# Variants of an antibody Fv against thioredoxin

The target was thioredoxin from Mycoplasmatota.

Target sequence: MLKELNKEQVLQEIQTGKPKLLVFYAQWCGPCRMYKSSLEEIASKDGLDVLRVDIDAHKEFAGEAGVQSIPFSQVYNNGKLVKQFTGFKPYEVLKQDVQEILK

Starting Fv, numbered sequentially along each chain: VH: EVQLVESGAEVKKPGSSVKVSCKASGYTFTDYEMHWVRQAPGQGLEWMGGIVIELDKAYYAQKFQGRVTITADESTSTAYMELSSLRSEDTAVYYCARFVDNGHLYFDVWGQGTTVTVSS VL: QSALTQPASVSGSLGQSVTISCTGTSSDFHNLRYVSWYQQHPGKAPNLMIYENFRGSGVSNRFSGSKSGNTASLTISGLQAEDEADYYCSSRALSPEIVFGGGTKLTVL

Co-folded model of the target and the binder:
Amino acid sequence: MLKELNKEQVLQEIQTGKPKLLVFYAQWCGPCRMYKSSLEEIASKDGLDVLRVDIDAHKEFAGEAGVQSIPFSQVYNNGKLVKQFTGFKPYEVLKQDVQEILK
Amino acid sequence: EVQLVESGAEVKKPGSSVKVSCKASGYTFTDYEMHWVRQAPGQGLEWMGGIVIELDKAYYAQKFQGRVTITADESTSTAYMELSSLRSEDTAVYYCARFVDNGHLYFDVWGQGTTVTVSS
Amino acid sequence: QSALTQPASVSGSLGQSVTISCTGTSSDFHNLRYVSWYQQHPGKAPNLMIYENFRGSGVSNRFSGSKSGNTASLTISGLQAEDEADYYCSSRALSPEIVFGGGTKLTVL
Repeated sequence: MLKELNKEQVLQEIQTGKPKLLVFYAQWCGPCRMYKSSLEEIASKDGLDVLRVDIDAHKEFAGEAGVQSIPFSQVYNNGKLVKQFTGFKPYEVLKQDVQEILK
Repeated sequence: EVQLVESGAEVKKPGSSVKVSCKASGYTFTDYEMHWVRQAPGQGLEWMGGIVIELDKAYYAQKFQGRVTITADESTSTAYMELSSLRSEDTAVYYCARFVDNGHLYFDVWGQGTTVTVSS
Repeated sequence: QSALTQPASVSGSLGQSVTISCTGTSSDFHNLRYVSWYQQHPGKAPNLMIYENFRGSGVSNRFSGSKSGNTASLTISGLQAEDEADYYCSSRALSPEIVFGGGTKLTVL
């Protein structure tokens, strides 16, 4: 299940220490719309908590996170940023790229 | 063959509105965005706005916010741009263009242009 | 407001090469990752030539695109008379707004 969150809610989720995939997106972004189905699939099949932030609604947070192109993904584990990347990934590529935190 | 065919030239008075149509053919209308770009005589290209047809969601250049409305009719594969409160500086050729955003950004098909003349 | 700057005009002789530049005025364009180029002959609609380093459909391999930092370049080799036209770059930052450069008139001597 994908969660639509603000900054404070994202920080609370990260502080649990559980694996999180944080994605910055916008509704006008074509690749972001394509990426949504991959995100839904990894959340349902692999149980990964997916947090989404709309950059139009949360401009300051997007700036603080260093977002320069979207979709922008940050992987958190144990409350720490362990990986980040830009662009759409199909489910199988996404799963491979985050496989270490799914164990 | 992919085609965008726009409605005919318009002569309008200041303060009125104009609605330009753009009929698409040769592709799945909802798979692409439709954008509107205008060009005043002797001037460059100016983006006005576009619509993500699948979402029925339009986005506008700040300059035109409040004066422009972009819509699409899926049943006729036709996009529309309506510009209100016309002024003489709105005299221009108005293009519709199919916009691709798949990790690459470009306008790959253009309408022939609709000349709108605003004169008193 | 973000802007794309192009020279107003460039010229070259038949058979030579020319390069047209397009420079983003702010980091909002993210090293011009999303630049496309359009050719427009007088009285005609624009036509897609290049997006990033790829050619549009049916575009001659005499046209190529490149970039370095916030400057993108369109290079036309083996200039022909029909290359005389206006050329526009375009890009998008982190907003729905599309920006066009001011245009460059290419004259073939």

All structures here were computed, and every effect on binding is a prediction drawn from them, not a measurement.

## 1. Heavy V52D

As a variant of the starting design, heavy V52D was predicted to be a far weaker binder. The valine, in CDR-H2, had only grazed target R33. Aspartate might seem a natural partner for that arginine, but the variant could not be placed reliably on the target. The site may have needed a nonpolar side chain more than a complementary charge. The starting design remained the running best.

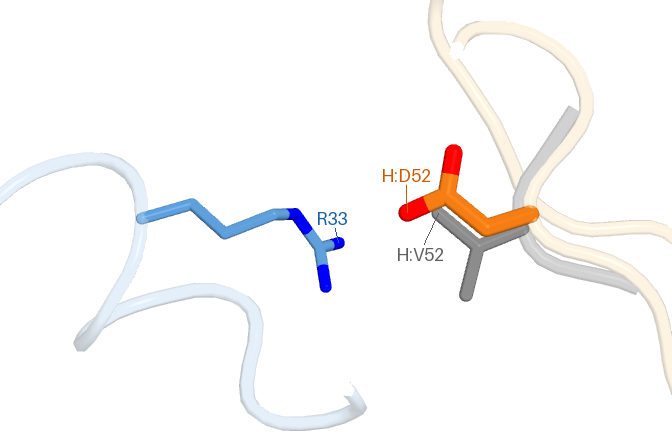
Heavy V52D laid onto the earlier design's pose beside target R33, with the old side chain gray, the new one orange and the target residue blue. In every panel, a dashed line is a polar contact in that particular model; the discussion ignores those that don't recur across predictions.

## 2. Light P96K

The light P96K variant was expected to bind far less tightly than the running best. The proline in CDR-L3 had rested against target W28, and with lysine no dependable binding mode emerged. A flexible, charged side chain was probably a poor substitute for a compact ring beside tryptophan. Proline stayed.

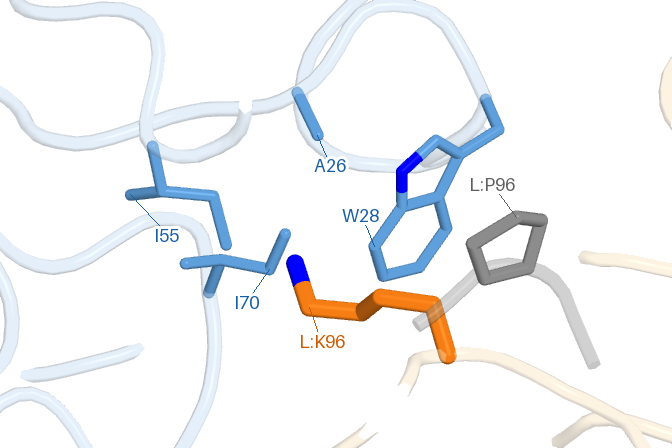
Light P96K laid onto the earlier design's pose, with target A26, W28, I55 and I70.

## 3. Light H30F

The light H30F variant's predicted affinity sank below that of the running best. The histidine in CDR-L1 had made only marginal contact with target Q68, and the variant's position on the target was uncertain. Phenylalanine lacks histidine's polar ring nitrogens, but so faint a contact did not explain the loss. The change was dropped.

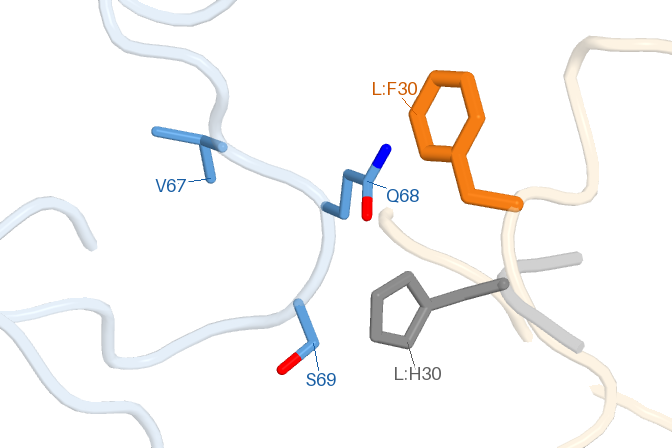
Light H30F laid onto the earlier design's pose, with target V67, Q68 and S69.

## 4. Heavy E33D

Heavy E33D made the Fv a stronger predicted binder. Aspartate kept the salt bridge that this CDR-H1 glutamate had formed with target R33. In CDR-H2, heavy E54 gained its own salt bridge to that arginine, and heavy L55 gained packing against target Q27. Shortening the acid by one methylene may have let the neighboring loop settle closer to the target. This variant became the running best.

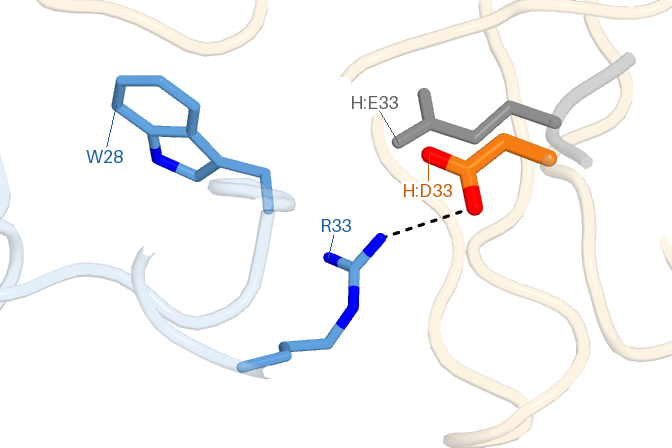
Heavy E33D with target W28 and R33.

## 5. Light R92Q

The light R92Q variant was expected to bind much less tightly than the running best. The arginine in CDR-L3 had lain against target W28, whereas glutamine yielded no well-defined complex. Arginine's long chain and flat, positive tip both suit an aromatic ring, and the shorter, neutral amide probably could not stand in for them. Arginine was retained.

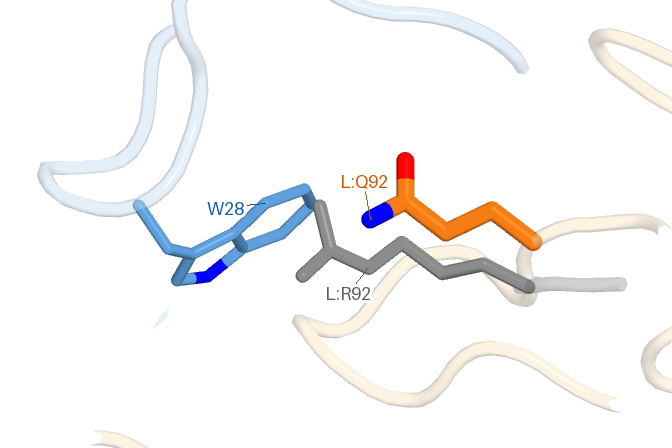
Light R92Q with target W28.

## 6. Light P96D

With light P96D, computed affinity fell far below that of the running best. Where proline had met target W28, aspartate left the binding mode unresolved. Charges of both signs had now fared badly here, which suggested a need for proline's nonpolar surface, its restraint on the CDR-L3 backbone, or both. The change was set aside.

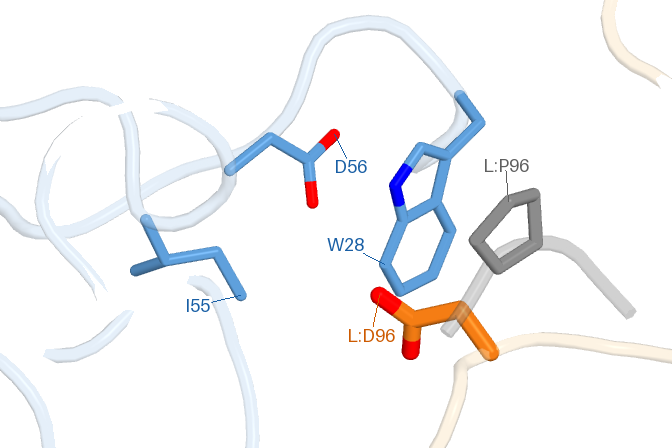
Light P96D laid onto the earlier design's pose, with target W28, I55 and D56.

## 7. Light A93G

As a variant of the running best, light A93G was predicted to be a stronger binder. Alanine and glycine alike only brushed target W28, so the contacts did not account for the gain. Glycine allows backbone angles that alanine disfavors and may have eased the shape of CDR-L3. The change was carried forward with heavy E33D.

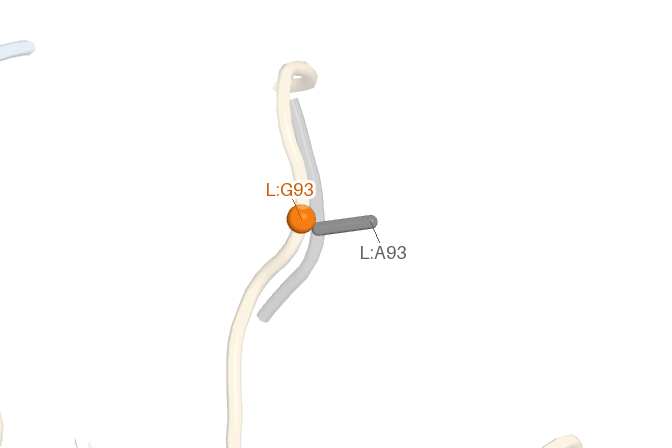
Light A93G, with no target residue close enough to be drawn.

## 8. Heavy K57T

The heavy K57T variant was expected to bind far less tightly than the running best. The lysine in CDR-H2 had packed against target Q27, while threonine made no lasting contact with the target. The short, branched side chain probably lacked the necessary reach. Lysine stayed.

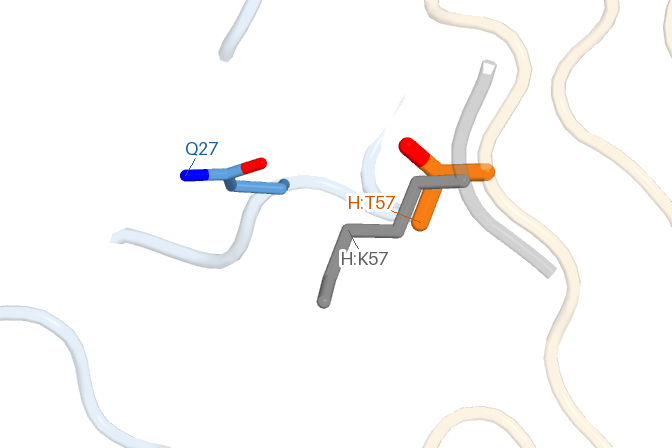
Heavy K57T with target Q27.

## 9. Light R92W and light P96M

With light R92W and light P96M together, predicted affinity dropped far below that of the running best. Both original CDR-L3 residues had leaned on target W28, and the variant had no convincing placement. Larger hydrophobic side chains apparently did not reproduce that fit, although this comparison could not divide the loss between them. Neither change was kept.

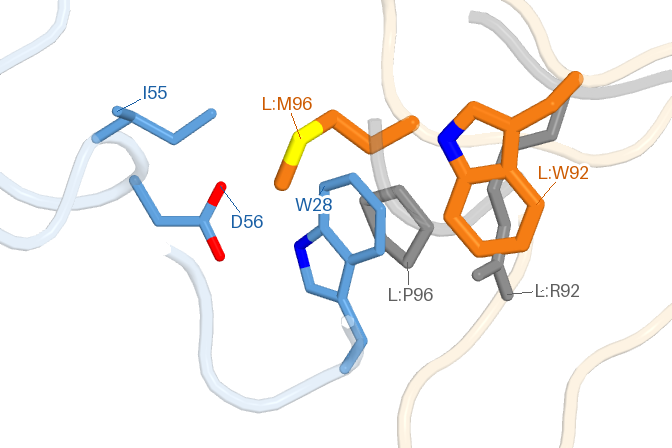
Light R92W and P96M laid onto the earlier design's pose, with target W28, I55 and D56.

## 10. Heavy D101K

Heavy D101K gave a weaker predicted binder than the running best. The aspartate in CDR-H3 had sat against target G30 and hydrogen-bonded to its backbone; lysine merely skimmed target R33 and M34. Elsewhere, light R92 gained a hydrogen bond to the backbone of target W28, but heavy L55 lost its packing on target R33.

Target G30 lay at the start of a helix, where exposed backbone amides generally favor a negative partner. Reversing the charge probably forfeited that match. Aspartate was retained.

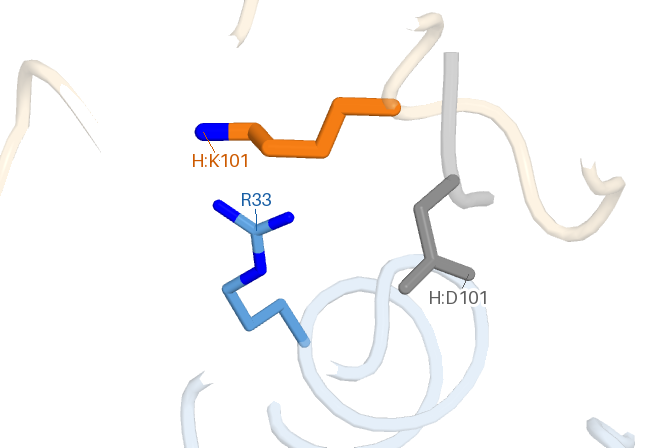
Heavy D101K beside target R33, with the old binder laid onto the new pose.

## 11. Light R33G

The light R33G variant was expected to bind about as well as the running best. This CDR-L1 arginine had hydrogen-bonded to the backbone of target Q68, and glycine had no persistent contact. The bond may have repaid little more than the cost of ordering a long side chain and displacing water. The running best was unchanged.

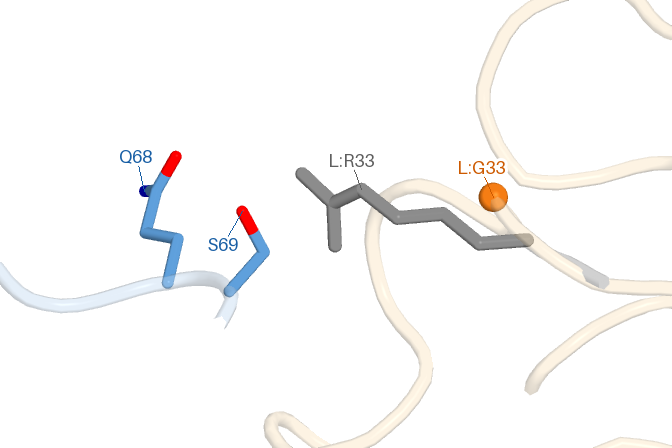
Light R33G with target Q68 and S69.

## 12. Light L94T

The light L94T variant's computed affinity sank far below that of the running best. The leucine in CDR-L3 had spanned target loop residues V67, Q68, S69 and I70, whereas threonine reached only Q68. The smaller, more polar side chain probably left the target's valine and isoleucine poorly covered. Leucine stayed.

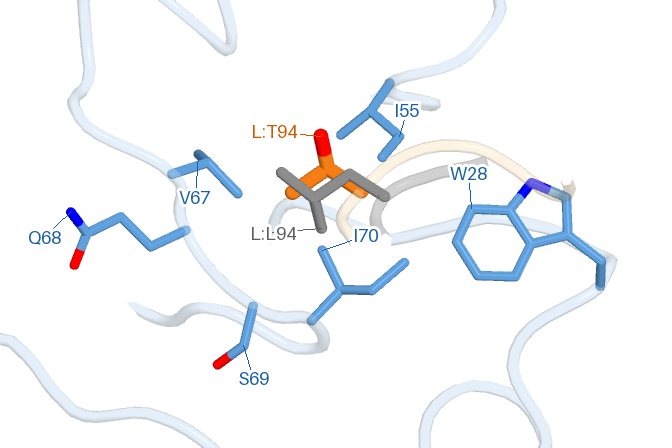
Light L94T with target W28, I55, V67, Q68, S69 and I70.

## 13. Heavy F99L and light Y34L

Together, heavy F99L and light Y34L made a far stronger predicted binder than the running best. At heavy position 99, in CDR-H3, neither phenylalanine nor leucine touched the target consistently. Light Y34, in CDR-L1, had glanced against target S69, and its replacement held no stable contact.

Direct contacts therefore did not explain the gain. Trading aromatic rings for smaller side chains may have helped the loops pack together, but neither change could be credited alone. Both entered the running best.

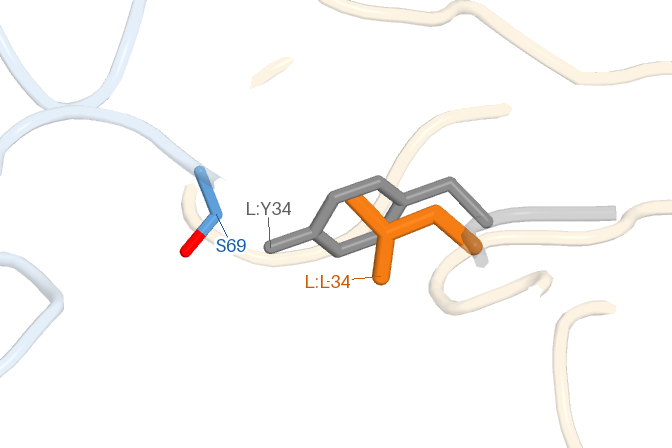
Light Y34L with target S69.

## 14. Light R92W

The light R92W variant was expected to bind far less tightly than the running best. Arginine's packing against target W28 gave way to an ill-defined complex, this time with light P96 intact. Since both glutamine and tryptophan had fared poorly, the position seemed to depend on arginine's combination of reach, shape and charge. The change was dropped.

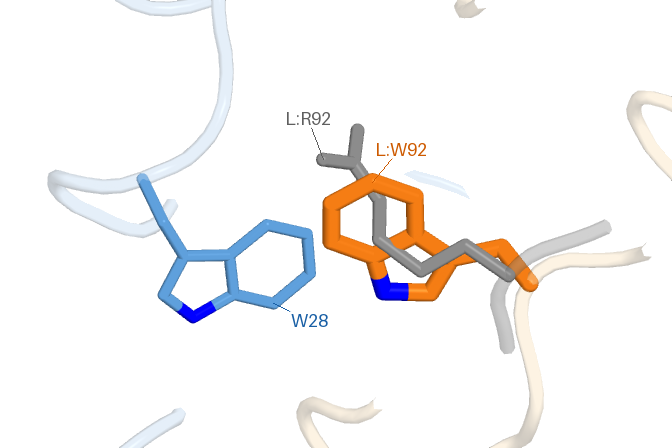
Light R92W laid onto the earlier design's pose, with target W28.

## 15. Heavy L55Y

The heavy L55Y variant's predicted affinity stayed about level with that of the running best. Tyrosine lay against target Q27 and R33, just as leucine had. This CDR-H2 site apparently had room for a ring but drew no extra benefit from it. Leucine was kept.

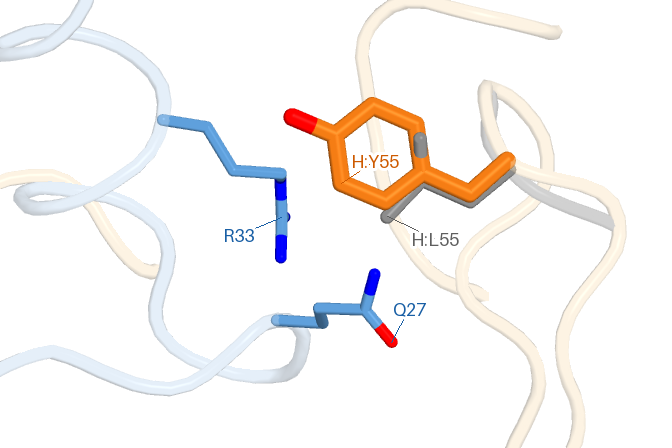
Heavy L55Y with target Q27 and R33.

## The final design

The best design of the series carried heavy E33D and F99L with light Y34L and A93G. It was predicted to bind far more strongly than the starting Fv, and its interface was modeled with confidence.

Final sequence: VH: EVQLVESGAEVKKPGSSVKVSCKASGYTFTDYDMHWVRQAPGQGLEWMGGIVIELDKAYYAQKFQGRVTITADESTSTAYMELSSLRSEDTAVYYCARLVDNGHLYFDVWGQGTTVTVSS VL: QSALTQPASVSGSLGQSVTISCTGTSSDFHNLRLVSWYQQHPGKAPNLMIYENFRGSGVSNRFSGSKSGNTASLTISGLQAEDEADYYCSSRGLSPEIVFGGGTKLTVL

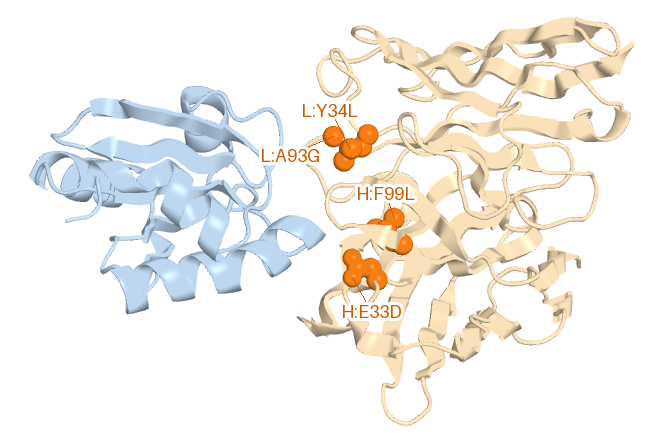
The whole final complex, with the target pale blue, the binder pale orange and the side chains that differ from the start as orange spheres.

## What this target wanted from a binder

On the light chain, the predictions favored a close fit by CDR-L3: arginine at 92 and proline at 96 against target W28, and a hydrophobic leucine at 94 across target I55 and the loop from V67 to I70. Glycine was preferred to alanine at light 93.

On the heavy chain, they favored acids at 33 and 54 paired with target R33, with the shorter aspartate preferred at heavy 33 and nonpolar V52 alongside. Heavy D101 suited the backbone of target G30, and the long heavy K57 reached target Q27. Heavy Y59 also lay against target W28, though it was never varied. Leucines at heavy 99 and light 34 were favored as a pair despite holding no steady contact. Heavy 55 accepted leucine or tyrosine, and the hydrogen bond from light R33 appeared dispensable.

The predictions argued against a charge of either sign at light 96, an acid at heavy 52, lysine at heavy 101, phenylalanine at light 30, and glutamine or tryptophan at light 92. They also disfavored shortening light L94 or heavy K57 to threonine, which gave up packing against the target.